Interviewer: What is the target, and where does the binder sit?

Designer: It is a DUF4258 domain-containing protein from Actinomycetes. The binder, a nanobody, sits against several strands and their flanking helices. All structures and outcomes here are computed, not measured.

Interviewer: The target sequence is: MVMDSYLFVEKTYENLATSGIPPLAVTDVLYSTPTVRRHFGSSLQVAGQDRDGAWLAVALVEDDDDDTYTVTGARHLDDDEIDAITRIIEKEER

The starting nanobody is: QVQLQESGGGLVQPGGSLRLSCAASGTLFNINAMGWYRQAPGKERELVASIGVFGFTKYAESVEGRFTISRDNVKNTLYLQMNSLKPEDTAMYYCRDKDTGSWGQGTQVTVSS

Predicted complex (target, then binder):
């Protein structure tokens, strides 16, 4: 089974530090369920929760290799965004 | 350091249209929550429109259906298309990066016959 590969590069760690988000929280979101994922060209955005329940958005760009994405950064979602994402998740769960 | 620069304001007659632009630098533009705010003389600054993750938008009730927020992640530019302008829309319009708290300098919109 082929799985997505996520790369953390120096710029990733710089951006996460600026946002006050530990890299482990990003890993939690990327490998957790439920998540919402949306492509915008070569960009990917993923919304989900870390192990402490905090809602994050993770930004990624697709590398030349299929199924490989470089994490560019992350941020906390605001309340309106959480409401919208939660409604999407509840709909998909039935 | 995040820098935001608005443009596109001006004088327009009621019923007219304007398109505001906000050029951003030094930010994670494509993921950050961005917004347009306005301030009329003697009033507090109020949210006009915001755009967030996945392109979710929110509008003040007074502008819904007339204004459209959008962004161009290639140009790192936030837009506000303002149609059917009314004298009540007269204000200084500001771009904001809601995640960093940064503000632009503002661009004046004046709707007058």
């Amino acid at each position: 089974m082929v799985m997505d590969s996520y790369l953390f590069v120096e710029k990733t760690y710089e951006n996460l530090a600026t946002s006050g988000i530990p890299p482990l929280a990003v890993t939690d979101v990327l490998y957790s369920t439920p998540t919402v994922r949306r492509h915008f060209g070569s960009s990917l955005q993923v919304a989900g929760q870390d192990r402490d329940g905090a809602w994050l958005a993770v930004a990624l760009v697709e590398d030349d290799d299929d199924d490989t994405y470089t994490v560019t950064g992350a941020r906390h979602l605001d309340d309106d965004e959480i409401d919208a994402i939660t409604r999407i998740i509840e709909k998909e769960e039935r | 350091q995040v820098q935001l620069q608005e443009s596109g304001g001006g004088l327009v007659q009621p019923g007219g249209s304007l398109r505001l632009s906000c050029a951003a630098s030094g930010t994670l533009f494509n993921i950050n929550a961005m917004g347009w705010y306005r301030q009329a003389p003697g009033k507090e600054r109020e949210l006009v429109a915001s755009i967030g993750v996945f392109g979710f938008t929110k509008y003040a009730e007074s502008v819904e259906g007339r204004f459209t927020i959008s962004r161009d992640n290639v140009k790192n530019t936030l837009y506000l298309q303002m149609n059917s302008l009314k004298p009540e829309d007269t204000a200084m319009y500001y771009c904001r990066d809601k995640d960093t708290g940064s503000w632009g300098q503002g661009t004046q919109v004046t709707v007058s016959s």

Numbering runs sequentially along each chain. What does Leu28Phe/Asn30Gln/Gly52Glu/Phe54Trp do to the binder?

Designer: Computed binding goes down sharply. Originally, binder Phe54 in CDR2 lies among target Val36, Arg38, Phe40, Gln45, Ala47 and Ile85. The variant cannot be placed reliably, so contacts cannot identify a culprit.

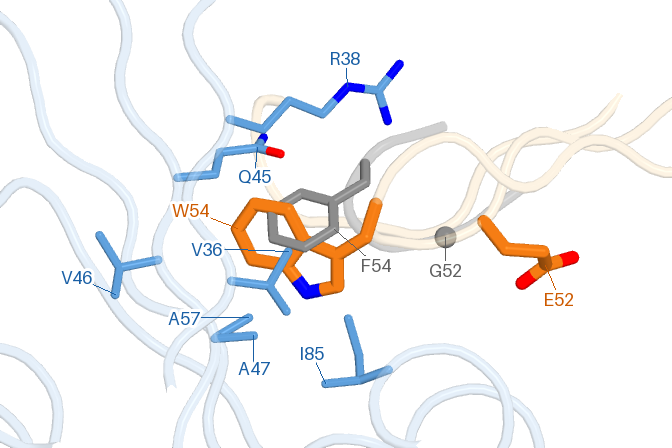
Phe54Trp and Gly52Glu near target Val36, Gln45 and Ile85, with old side chains gray, new ones orange and target residues blue. Throughout, dashed lines are the polar contacts of just the one model drawn; the discussion ignores those that don't recur across predictions.

Interviewer: And Gly55Asp, in CDR2?

Designer: It ranks higher and becomes the parent sequence, on which further changes build. Glycine has no stable contact and aspartate only grazes target Phe40, so the contacts hardly explain the gain.

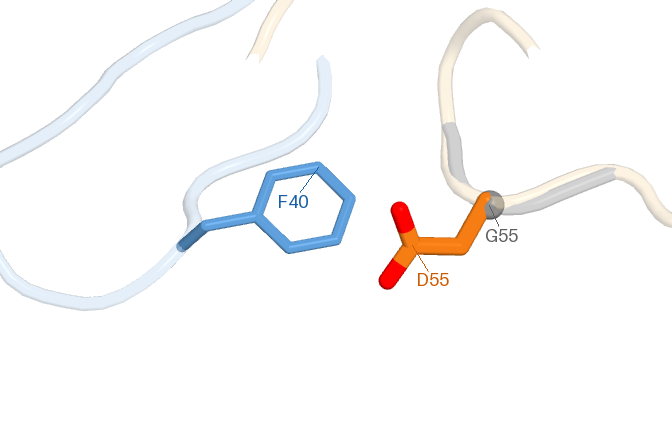
Gly55Asp beside target Phe40.

Interviewer: What about Thr27Ser/Leu28Phe/Phe56Tyr/Lys58Arg?

Designer: Predicted binding is reduced. Arginine preserves the salt bridge to target Asp80, but binder residue 56 loses target Ile85, residue 28 trades target Gly73 for Asn15, and residue 27 loses its faint contacts. No single change can be blamed.

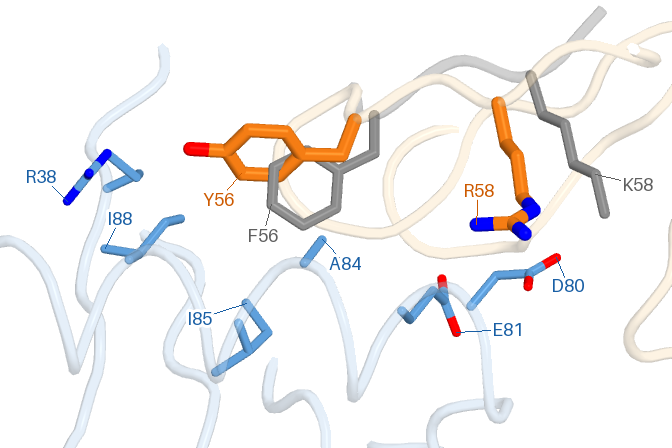
Phe56Tyr and Lys58Arg near target Asp80, Ala84 and Ile85.

Interviewer: How does Phe54Trp fare alone?

Designer: It ranks far lower. Tryptophan reaches target Arg37 and Ile88 but leaves Phe40, Gln45 and Ala47, and its backbone hydrogen bond moves from Gln45 to Arg38. The double ring probably cannot fit where phenylalanine does.

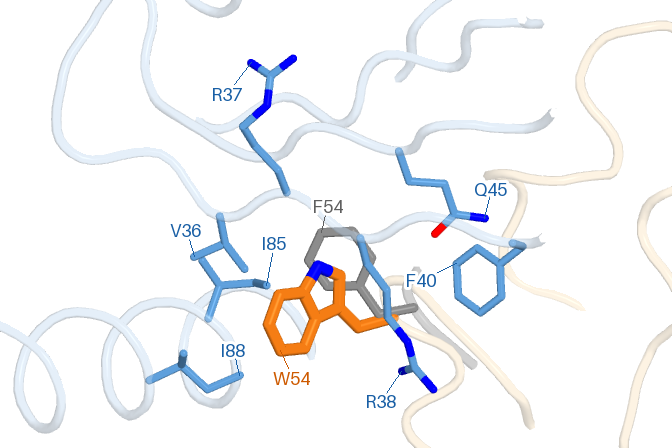
Phe54Trp among target Val36, Arg38, Gln45 and Ile88.

Interviewer: And Thr27Asn, in CDR1?

Designer: It is predicted to be neutral. Threonine skims target Lys11 and Asn15, while asparagine rests against Asn15 and hydrogen-bonds to it. That bond may merely replace one with water. The change is not kept.

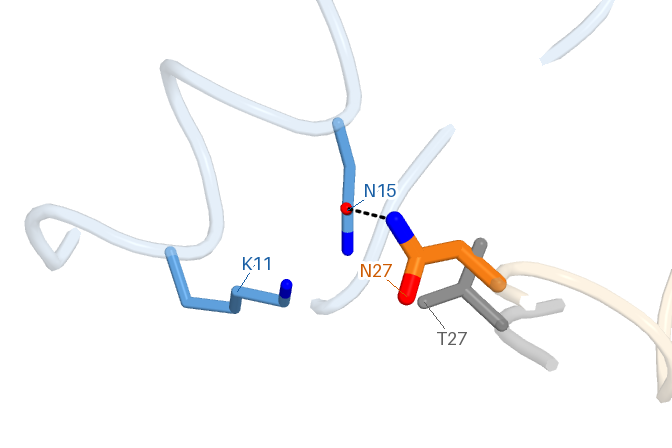
Thr27Asn near target Lys11 and Asn15.

Interviewer: What happens with Thr27Lys/Ile31Gln/Gly52Tyr?

Designer: The predicted effect is strongly negative. Binder Ile31 lies against target Ala57, Val58 and Ala59, with a backbone hydrogen bond to Arg75. In the variant the binder shifts, glutamine turns to target Gln45, tyrosine meets Glu81, and lysine finds no partner. Lost hydrophobic contact and added bulk may both contribute.

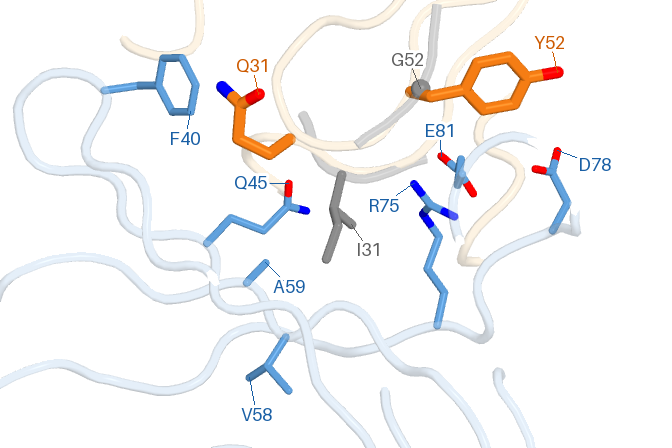
Ile31Gln and Gly52Tyr near target Gln45, Ala59 and Glu81.

Interviewer: And Ala33Ile/Phe56Met/Asp99Asn?

Designer: Computed binding goes up, and all three enter the parent sequence. Binder Ile33 presses against target Arg75, Asp78 and Glu81, a patch alanine scarcely reaches. Methionine keeps target Ala84 and exchanges Ile85 and Ile88 for Glu81. In CDR3, residue 99 loses its salt bridge to target Arg75, while binder Lys98 gains one to target Asp78. The credit belongs to the group.

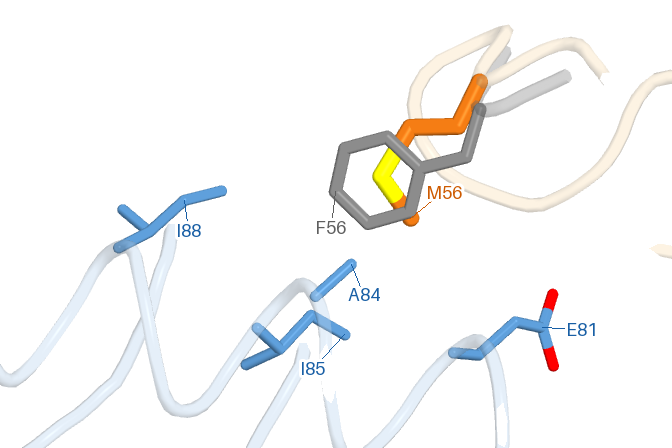
Phe56Met near target Glu81, Ala84, Ile85 and Ile88.

Interviewer: What does Ile31Leu/Val53Ile/Phe54Leu/Asn99Gly do?

Designer: Predicted binding is greatly reduced. Binder residues 31 and 53 remain well engaged, but residue 54 loses target Ala47, glycine lets go of target Arg75, and binder Lys98 loses its salt bridge. These losses may add up.

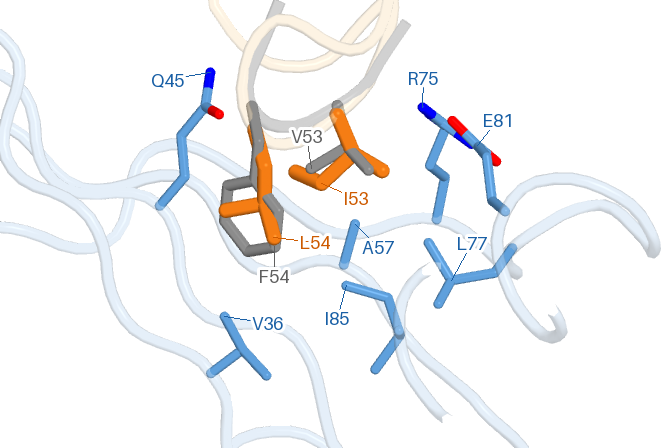
Phe54Leu and Val53Ile near target Val36, Gln45 and Leu77.

Interviewer: And Phe54His/Asp55Tyr/Asn99Arg?

Designer: It ranks much lower, with no dependable binding position. Histidine is more polar than phenylalanine, and the new arginine could repel target Arg75, but both explanations are conjecture.

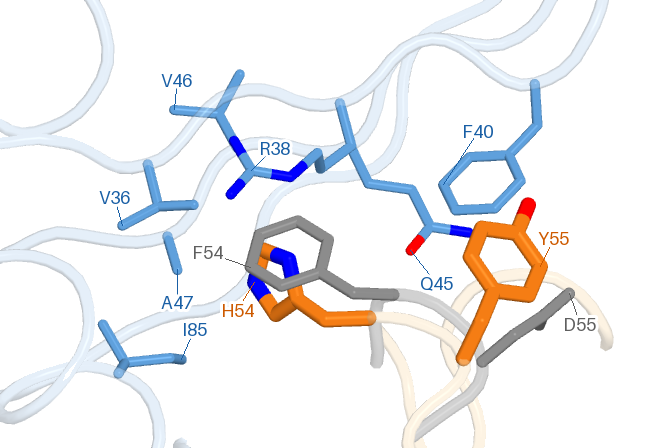
Phe54His and Asp55Tyr overlaid on the parent sequence's pose, near target Val36, Phe40 and Gln45.

Interviewer: What about Ile31Ala?

Designer: It is predicted to be strongly deleterious. The backbone bond to target Arg75 survives, but contact with Gln45, Ala59 and Ala74 disappears, and binder Val53 loses target Ala57. Alanine seems too short to fill the space above these small target side chains.

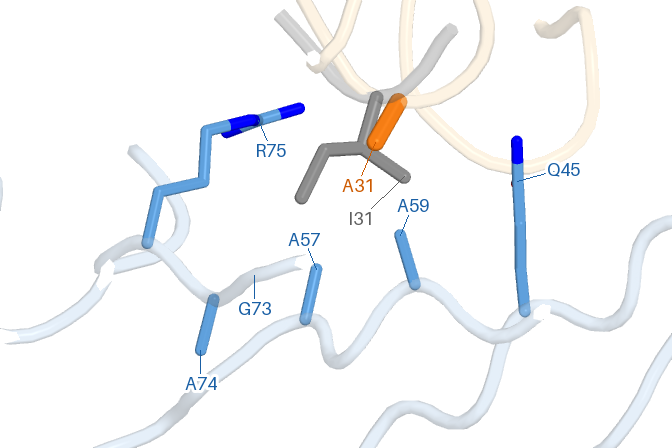
Ile31Ala near target Gln45, Ala59, Ala74 and Arg75.

Interviewer: And Leu28Asp/Gly52Asp/Phe54Val/Asn99Val?

Designer: Computed binding goes down steeply, and no trustworthy arrangement emerges. Binder Gly52 borders target Glu81, so aspartate there might be repelled, but this round also removes two large hydrophobic side chains.

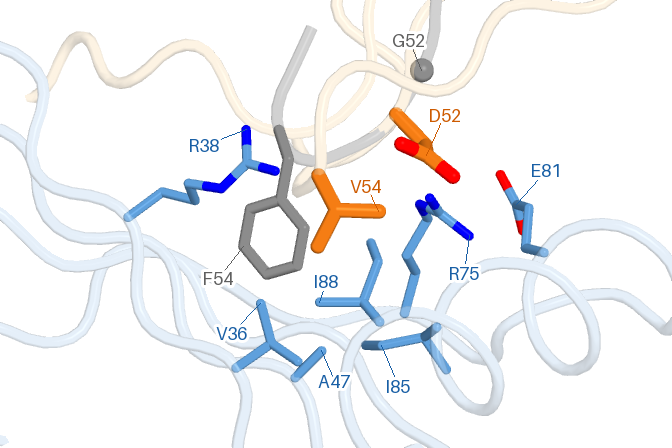
Phe54Val and Gly52Asp near target Val36, Glu81 and Ile85.

Interviewer: How does Leu28Ile/Phe54Tyr/Asp55Tyr compare?

Designer: It ranks far lower. Binder residue 28 leaves target Asn15 and Gly73, while residue 55 still only brushes target Phe40. Binder Tyr54 loses target Ala47 and Gln45, including the backbone bond, perhaps because its hydroxyl suits the pocket poorly.

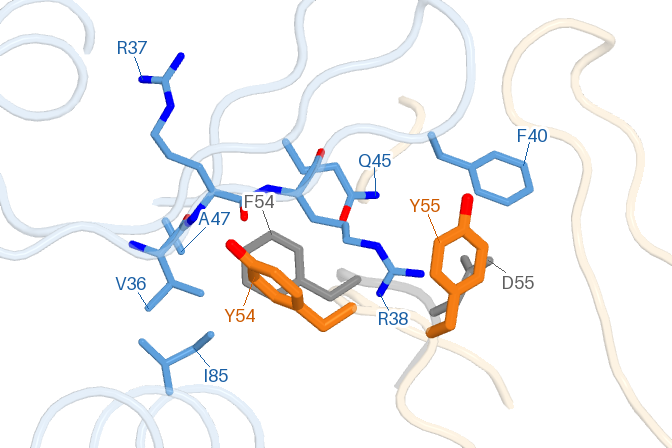
Phe54Tyr and Asp55Tyr near target Phe40, Gln45 and Ala47.

Interviewer: And Val53Ile alone?

Designer: Predicted binding is essentially unchanged, so valine stays. Both residues contact target Ala57, Leu77 and Glu81. The extra carbon reaches target Gln45 without evident benefit.

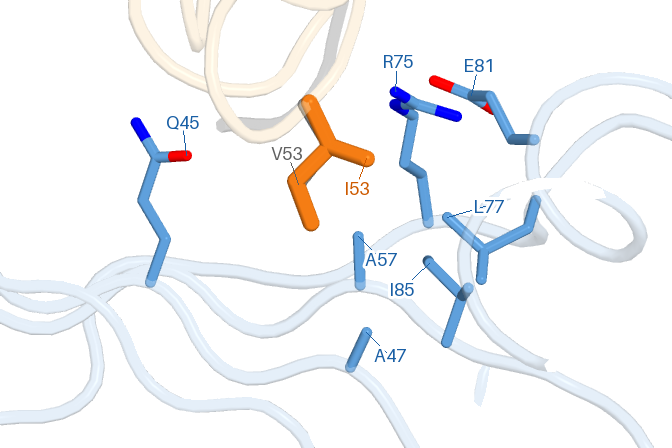
Val53Ile among target Gln45, Ala57, Leu77 and Glu81.

Interviewer: What about Asn30Val/Ile31Ala/Phe54Ile?

Designer: The predicted effect is negative. All three retain their backbone bonds, but alanine again sheds its side-chain contacts, and binder residue 54 no longer rests on target Gln45 or Ala47. The contacts leave unclear why this costs less than Ile31Ala alone.

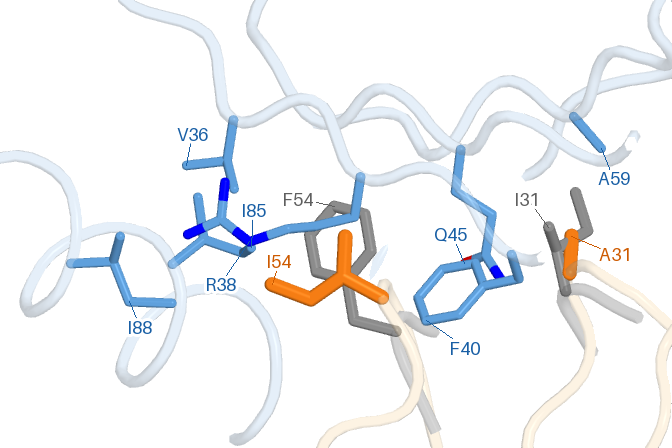
Phe54Ile and Ile31Ala near target Val36, Gln45 and Ala59.

Interviewer: And Leu28Asn/Asn30Gly/Ile31Leu/Phe54Leu?

Designer: Computed binding goes down. The backbone bonds hold, and binder Leu31 still covers target Ala59 and Ala74. However, binder residue 28 loosens and residue 54 again misses target Ala47, suggesting that leucine is an imperfect substitute for the ring.

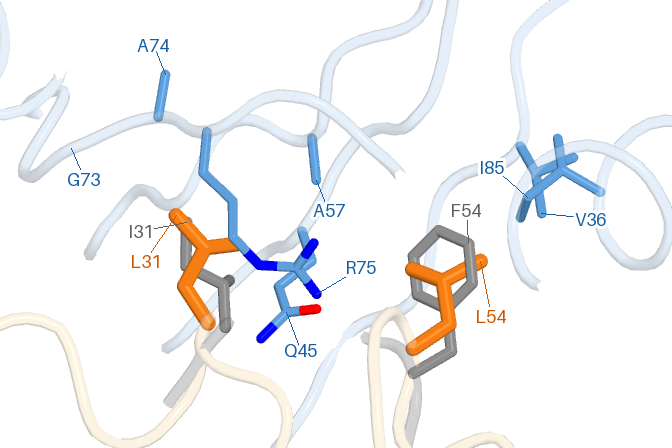
Phe54Leu and Ile31Leu near target Val36, Gln45 and Ala74.

Interviewer: What does Leu28Arg/Asn32Arg/Ile33Asp do?

Designer: It is predicted to be highly deleterious. Aspartate puts negative charge beside target Asp78 and Glu81, making repulsion a likely factor. Neither arginine makes firm contact, and binder Lys98 loses its salt bridge.

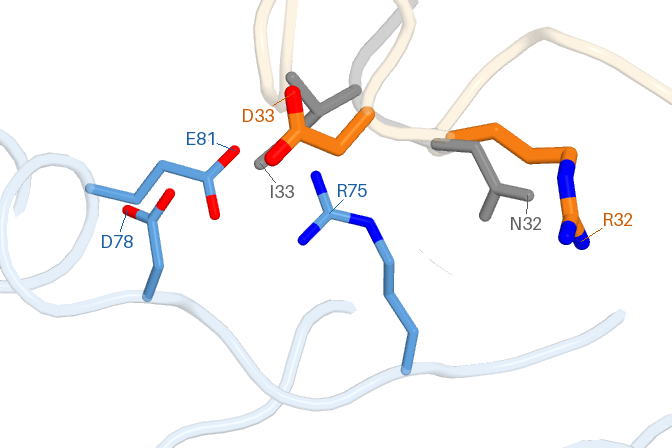
Ile33Asp and Asn32Arg near target Arg75, Asp78 and Glu81.

Interviewer: And Asn99Tyr?

Designer: It ranks lower. Tyrosine keeps contact with target Arg75 and adds Ser19, hydrogen-bonding to its backbone, so the contacts do not account for the decline.

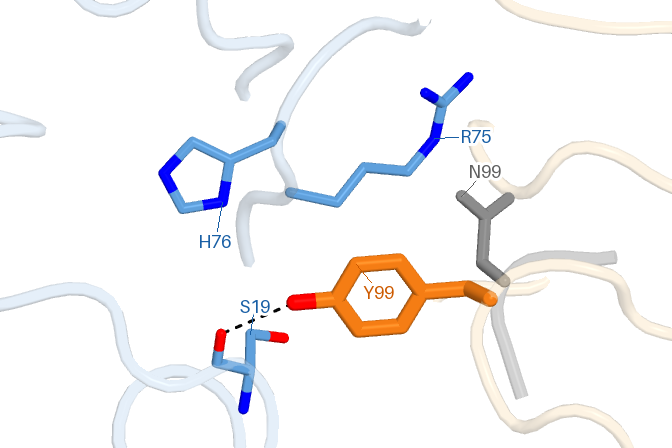
Asn99Tyr near target Ser19, Arg75 and His76.

Interviewer: What about Asn30Gln/Gly52Ala/Val53Ile/Asp55Asn?

Designer: Predicted binding is improved, and all four are kept. Glutamine reaches target Ala59, alanine settles against Glu81, isoleucine adds Gln45, and asparagine rests on Phe40, with the backbone bonds intact. Small gains in fit may accumulate, although Val53Ile alone is neutral and the others are not isolated.

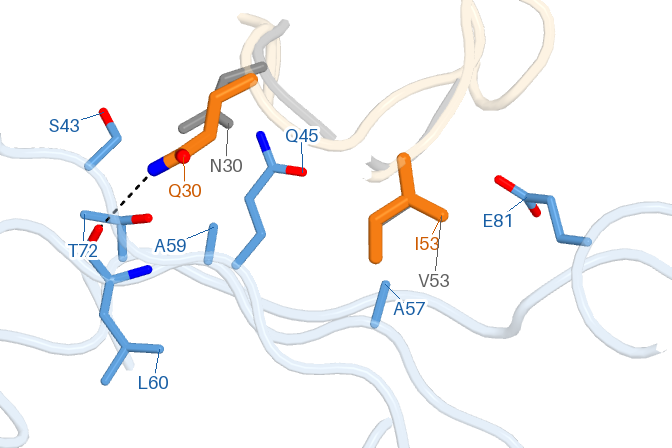
Val53Ile and Asn30Gln near target Gln45, Ala57, Ala59 and Glu81.

Interviewer: Which design ranks highest overall?

Designer: That one, far above the start. It carries Asn30Gln/Ala33Ile/Gly52Ala/Val53Ile/Gly55Asn/Phe56Met/Asp99Asn, and its sequence is: QVQLQESGGGLVQPGGSLRLSCAASGTLFQINIMGWYRQAPGKERELVASIAIFNMTKYAESVEGRFTISRDNVKNTLYLQMNSLKPEDTAMYYCRDKNTGSWGQGTQVTVSS

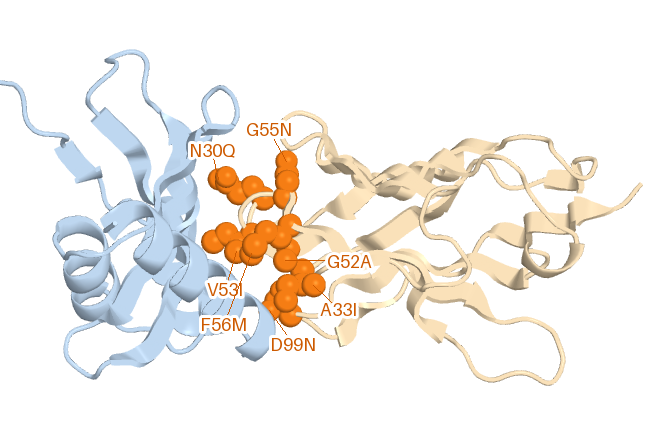
The final complex, with the target pale blue, the binder pale orange and side chains that differ from the start as orange spheres.

Interviewer: So what does this target want from a binder?

Designer: The predictions favor two hydrophobic anchors. Binder Phe54 fills the pocket around target Val36, Ala47 and Ile85, and binder Ile31 covers target Ala57, Ala59 and Ala74. Every variant replacing either ranks lower, though only Phe54Trp and Ile31Ala are tested alone. Backbone hydrogen bonds to target Gln45, Arg75 and Glu81 support this core.

Around it, the favored binder has leucine at 28, isoleucine at 33, a small residue at 52, and valine or isoleucine at 53. Its Lys58 and Lys98 pair with target Asp80 and Asp78, respectively. Binder Gln30, Asn55, Met56 and Asn99, like Ile33, have support only as parts of combined changes.

The predictions argue against enlarging Phe54 or shrinking Ile31 and, less directly, against acidic residues at binder positions 33 and 52, near target Glu81. They favor modest filling around intact anchors, and an extra hydrogen bond at the edge is not enough by itself.